User: The target is a DNA-binding XRE family transcriptional regulator from Rhodobacterales.

Target sequence: MRPDIILTPSDLAHVLKRRRKEFGVRQEELAGLFALSRFTVIAAESGEGDPKLSTVLKLVEALGLRLVAIPNVVADRLVLPDPPPPPPDHVDVDDADWEIGEGPQ

Starting minibinder: PSELEKLERRRKRRMVRMLRRVLPEVEDPENRKIAKQMIELVKEQEVIKEDEPVTIIAIPVREPDERIQRLRRRRRRRQ

The two are predicted to dock like this:
Amino acid sequence: MRPDIILTPSDLAHVLKRRRKEFGVRQEELAGLFALSRFTVIAAESGEGDPKLSTVLKLVEALGLRLVAIPNVVADRLVLPDPPPPPPDHVDVDDADWEIGEGPQ
Amino acid sequence: PSELEKLERRRKRRMVRMLRRVLPEVEDPENRKIAKQMIELVKEQEVIKEDEPVTIIAIPVREPDERIQRLRRRRRRRQ
């Protein structure tokens, strides 16, 4: 995952969701591990809410992210690579830490 | 230098210091290059004005929280 610019709650939601999926953690598991309600995690990842800062910071730290604030004059000069295209349909190699043998699969 | 200018220079130094603390946590080489670019570009600014707008960037670092790592290890160790 490359560094992502966060301008809106939707941007944050996208980043949190992508990072959670990279670690193969379910929303309910993340909520349980960090004493958040499932609704709180779902809302933070939906992009339709305005999550509390405390929730944002907790999820950010939990998911191995650092939020940095840089001046806009610097951000405008920063060159970020395009994200890699998503893998073909049904490829979840990056989610290999998921319980692949979970249930009758 | 004015008191405002001194404050704005201190703000720049703090910003550089914070970015330098993050840099060793960034494992991916391309992301490290980006983090180094952030540091150099901030250093090029003489000061960071108090009212300068900022952009928030989420930088992936090496490891998630220990509790997540334990959950992932438990799943792998079931083999």

Model: All structures and binding changes here come from computational prediction, not from lab measurement.

User: With V54→M, E63→N, R67→E and R72→L, is the binder predicted to be tighter or looser?

Model: Tighter, so this mutant becomes the reference. On the binder's strand, M54 keeps valine's contacts with target A69 and I70, reaches P71 and adds a backbone hydrogen bond to N72. In helix 3, E67 and L72 give up the arginines' hydrogen bonds to the target backbone, though L72 meets target V25 as well as F23. Loop position 63 stays peripheral. Extra nonpolar contact may help, but no substitution is isolated.

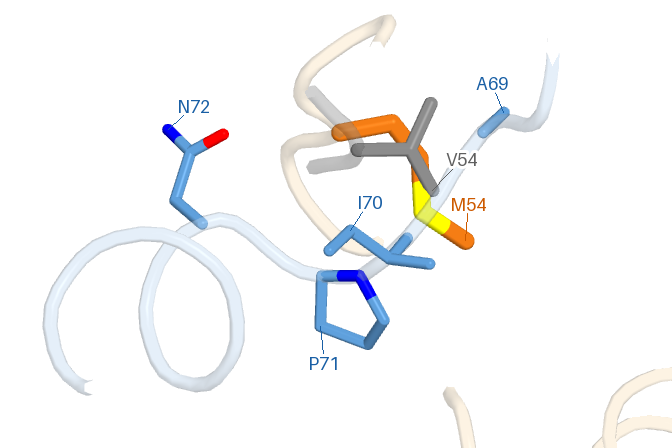
V54→M beside target A69, I70, P71 and N72, with the old side chain gray, the new one orange and target residues blue. Only one of the repeated predictions is pictured each time, with dashes for its possible hydrogen bonds; only those that persist from model to model count as bonds in the text.

User: Would I34→V, D65→G and I68→V make predicted binding worse or better?

Model: Better, and all three carry forward. V34 in helix 2 still touches target P3, L80 and P81, while V68 in helix 3 keeps only target A62. In the loop, G65 removes a negative charge near target E61 and hydrogen-bonds to that residue's backbone as well as A62's. Relieved repulsion plausibly contributes.

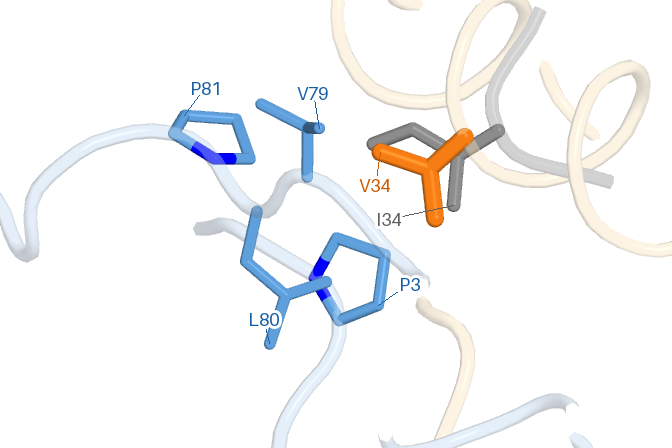
I34→V with target P3, V79, L80 and P81.

User: Is modelled binding better after L41→V, Q45→H and R78→H, or not?

Model: It's worse, so the reference stays. V41 in helix 2 still meets target V74 and R77, loop residue H45 still meets V74, and binder position 78 has no stable contact either way. These contacts don't explain the drop.

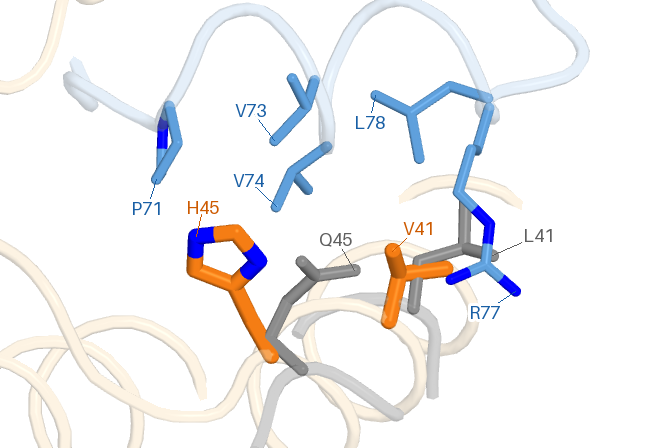
L41→V and Q45→H near target V74 and R77.

User: Is the binder expected to bind better with N31→R, I56→G, L71→E and R78→E?

Model: No, worse. In helix 2, N31 hydrogen-bonds to the backbone of target M1 and touches P3; arginine loses both and sits near positive target R18. On the strand, G56 keeps the backbone pairing with target I6 but has no side chain to cover I6 and L67. In helix 3, E71 approaches negative target E29, and E78 stays clear. Lost packing and repulsion could both cost.

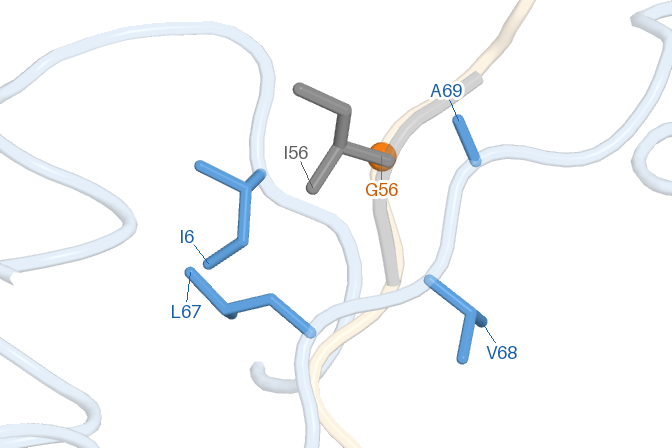
I56→G with target I6, L67, V68 and A69.

User: Do L19→R, E25→I and P53→G raise predicted binding?

Model: No, it falls sharply. In helix 1, swapping leucine for charged arginine loses the nonpolar contact with target V68, and I25 touches target R66 but cannot form glutamate's salt bridge. Loop residue G53 keeps only its backbone bond to target N72. Binder M15 also leaves target I70 and P71, suggesting that helix 1 loosens.

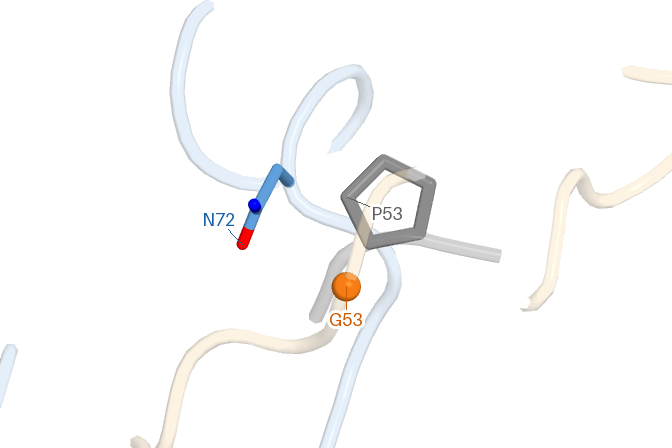
P53→G next to target N72.

User: Do Q37→W, P64→L and G65→S make this a weaker binder in the predictions?

Model: Yes, weaker. Q37 in helix 2 hydrogen-bonds to the backbone of target R77 and V79; tryptophan only lies against that stretch. In the loop, L64 keeps proline's contact with target F23, but S65 loses glycine's backbone bonds to target E61 and A62. Added bulk apparently doesn't repay the missing bonds.

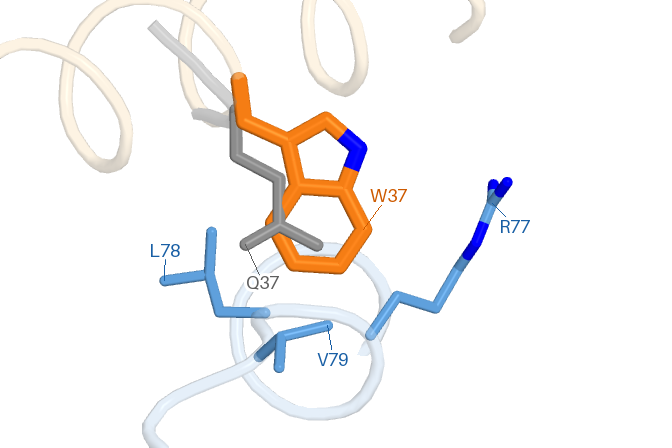
Q37→W against target R77, L78 and V79.

User: Relative to the reference, is the M38→I, I57→V, R78→G mutant predicted to be tighter or looser?

Model: Neither; it is about level and isn't kept. I38 in helix 2 preserves methionine's nonpolar contacts with target I70 and L78. On the strand, V57 loses target P3 but retains I70 and the backbone pairing with V68. Binder position 78 remains out of contact.

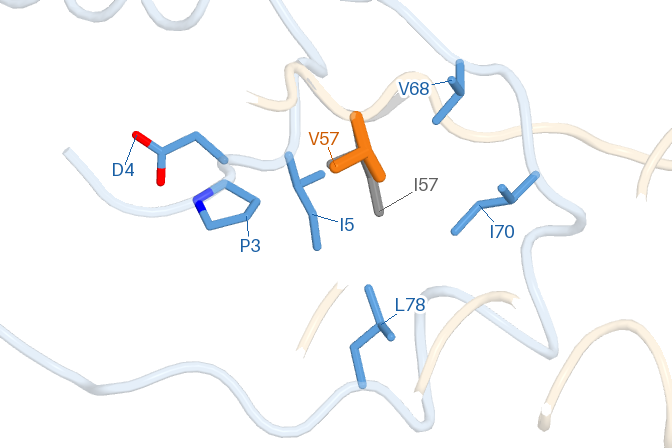
I57→V among target P3, V68 and I70.

User: Would L41→E, E44→Q and I59→Q be expected to hurt binding or help it?

Model: Hurt it badly. In helix 2, E41 loses leucine's contacts with target V74 and R77, and neutral Q44 loses the salt bridge to R77. Strand residue Q59 still pairs with target R66 through its backbone but leaves V68, as does binder L19. Polar side chains probably suit these nonpolar patches poorly.

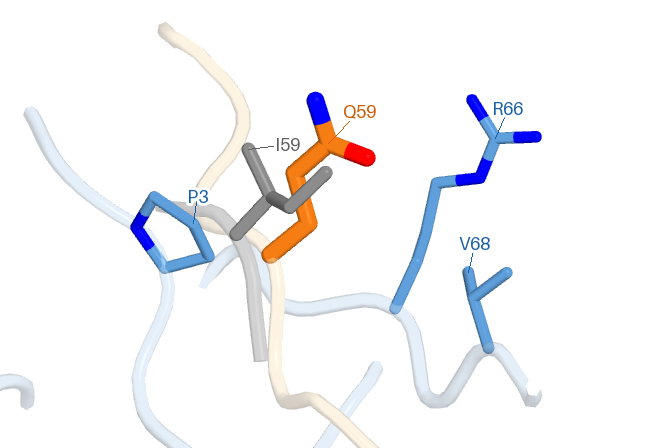
I59→Q with target P3, R66 and V68.

User: Is predicted binding better after M15→I, V34→A and M38→R?

Model: No, it's far worse. All three positions lose steady contact: 15 in helix 1 with target I70 and P71, and 34 and 38 in helix 2 with the nonpolar surface that includes target P3, I70, L78 and L80. Binder E25 also loses its salt bridge to target R66. Shorter side chains and a charge facing that surface may unseat both helices.

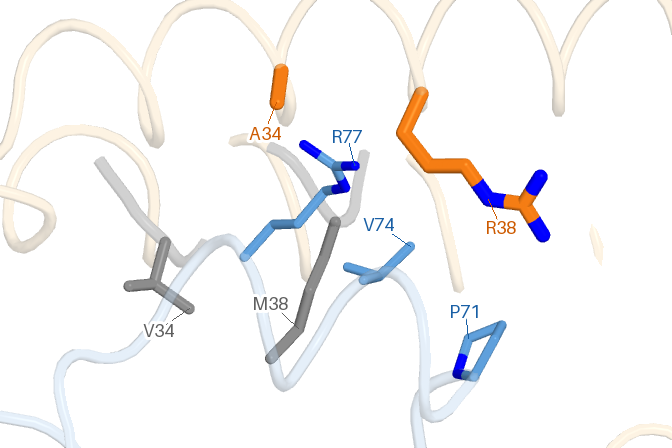
M38→R and V34→A with target P71, V74 and R77, the old binder overlaid on the new pose.

User: Does the modelled binder do better with Q37→E, R62→K, V68→F and R75→Q?

Model: No, worse. E37 still touches target L78 but lacks glutamine's amide to donate hydrogen bonds to the target backbone. In helix 3, Q75 forfeits the salt bridge to target E29 and the bond to G24's backbone, while F68 moves from target A62 to V25 and L33. Loop position 62 stays marginal, and binder G65 loses its backbone bonds. These polar losses may account for the decline.

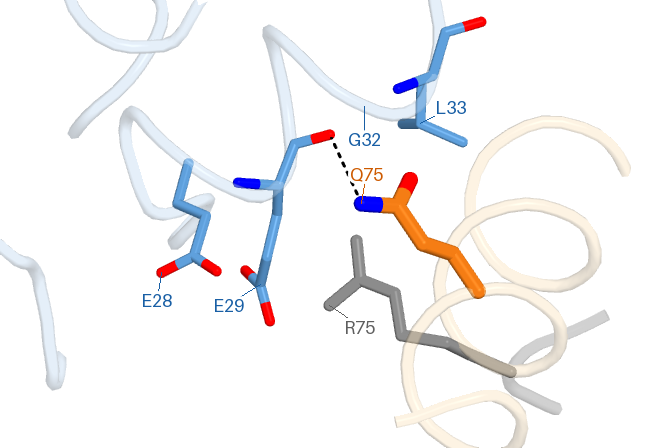
R75→Q near target E29 and L33, the old binder overlaid on the new pose.

User: Do L19→F, V42→L, T55→I and P64→F improve predicted binding?

Model: No, it drops steeply. F19 in helix 1 gains target I70 and L42 in helix 2 gains P71, while loop residue F64 shifts from target F23 to G64. On the strand, I55 still pairs with target I70 but loses threonine's side-chain and backbone hydrogen bonds to N72. That loss is a plausible cause, as is crowding by larger residues.

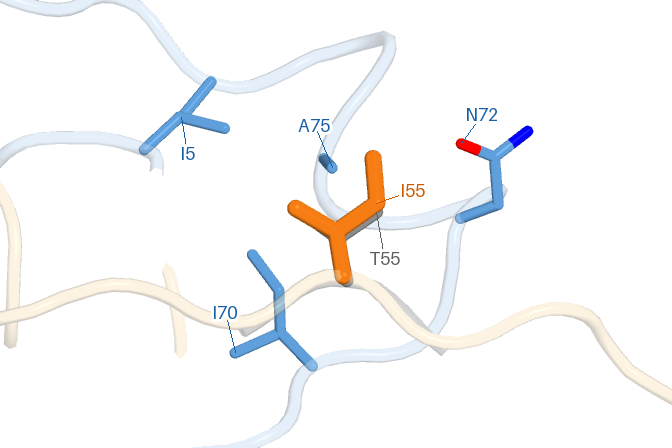
T55→I with target I5, I70, N72 and A75.

User: Are M15→W, V61→E and R78→K expected to weaken binding?

Model: No, it is essentially unchanged, and the reference stands. W15 in helix 1 adds target A69 to I70 and P71. Binder loop residue E61 keeps its backbone bonds and forms a salt bridge with target R66, while K78 makes no lasting contact. Binder L19 and V22 lose target V68 and R66, so gains and losses may cancel.

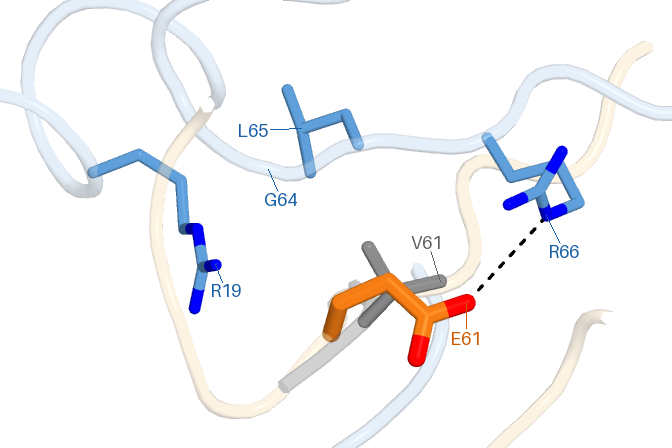
V61→E beside target R19, G64 and R66.

User: With V47→G, I57→V and L71→F, is the predicted complex tighter or looser?

Model: Tighter, making this the new reference. Loop position 47 has no stable target contact before or after, and V57 again gives up target P3 while holding I70. In helix 3, F71 reaches target L33 as well as E29. Since I57→V also appears in a level mutant, the larger nonpolar ring is a reasonable explanation, though it is never tested alone.

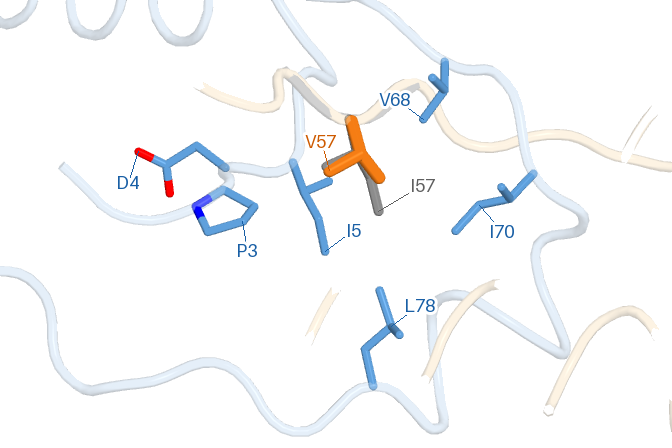
I57→V with target P3, I5, V68 and I70.

User: Would M38→H, V57→A and F71→L make modelled binding worse or better?

Model: Much worse. H38 loses target I70 and L78, A57 keeps its backbone pairing but also loses I70, and L71 trades target L33 for V25. Binder M15 and L19 detach too. Uncovering I70 probably matters: at binder position 38, isoleucine holds that contact, whereas the more polar histidine and arginine do not.

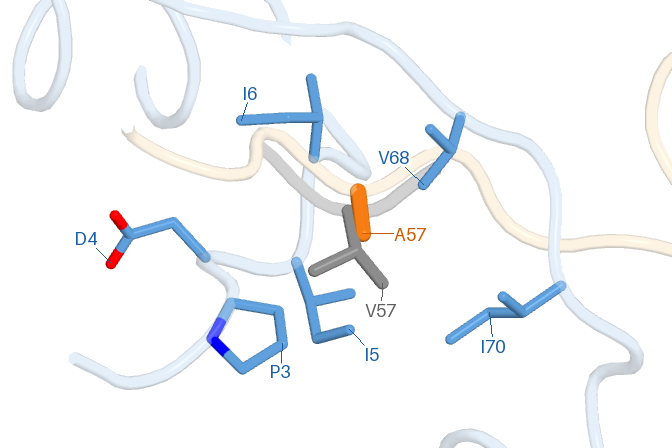
V57→A near target V68 and I70.

User: Is binding predicted to be better after I48→G, A58→V and P60→R?

Model: No, it's far worse. Loop residue G48 loses target P71. On the strand, V58 touches more nonpolar residues but loses alanine's backbone pairing with target D4. R60 forms salt bridges with target D4 and E22, yet sits near positive R19 and abandons proline's contacts with M1, R2 and P3. The larger residues seem to displace the target's N-terminus.

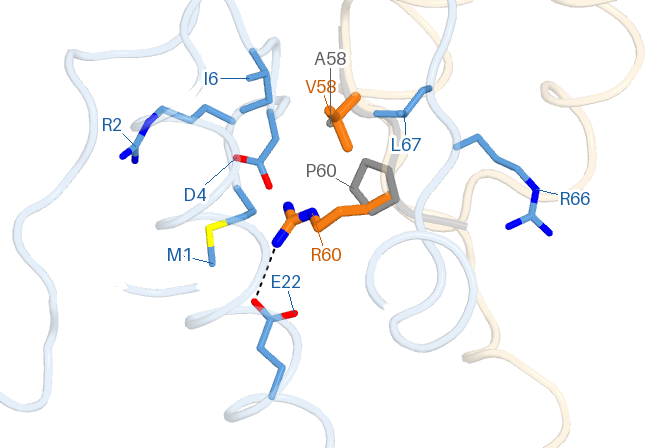
P60→R and A58→V among target M1, R2, D4, I6 and E22.

User: Is binding expected to improve with P53→K, I56→L and L72→F?

Model: No, it's worse. Loop residue K53 keeps proline's contacts with target N72, and strand residue L56 keeps I6 and L67 but loses A69. In helix 3, where leucine only grazes the target, F72 settles against V25 and L33, while binder G65 loses its backbone bonds. The ring may shift the helix, but the cause is uncertain.

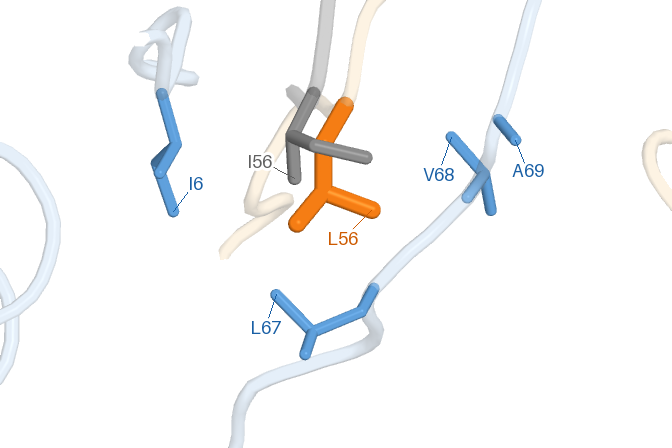
I56→L with target I6, L67, V68 and A69.

User: Which design is best overall, and what does this target want?

Model: The V47→G, I57→V, L71→F mutant, which also carries the first two mutants' substitutions. Its modelled interface is confident, and it is predicted to bind far better than the start.

Final sequence: PSELEKLERRRKRRMVRMLRRVLPEVEDPENRKVAKQMIELVKEQEGIKEDEPMTIVAIPVRNPGEEVQRFLRRRRRRQ

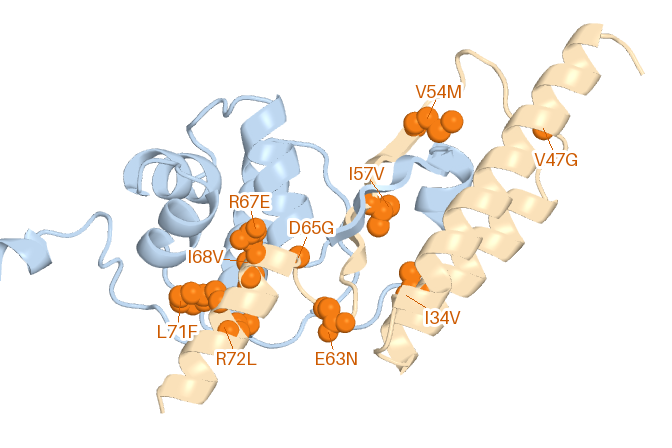
The final complex, with the target pale blue, the binder pale orange and side chains that differ from the start as orange spheres.

Substitutions come in groups, so single-position preferences are inferences. The predictions favor a binder strand at 54–60 paired with the target's backbone at D4, I6, R66, V68 and I70. They favor nonpolar side chains at 54, 56, 57 and 59, threonine at 55 for target N72, and compact A58 and P60.

On the binder's helices, they favor nonpolar residues at 15, 19, 34, 38 and 41, covering target P3, V68, I70, P71, V74 and L78. Around these, binder E25, E44 and R75 form salt bridges with target R66, R77 and E29, and N31 and Q37 hydrogen-bond to its backbone. Glycine at binder 65 and phenylalanine at 71 accompany predicted gains.

They disfavor polar residues on the nonpolar patches, like charges side by side, glycine or alanine in place of contacting side chains, and bulk that costs hydrogen bonds.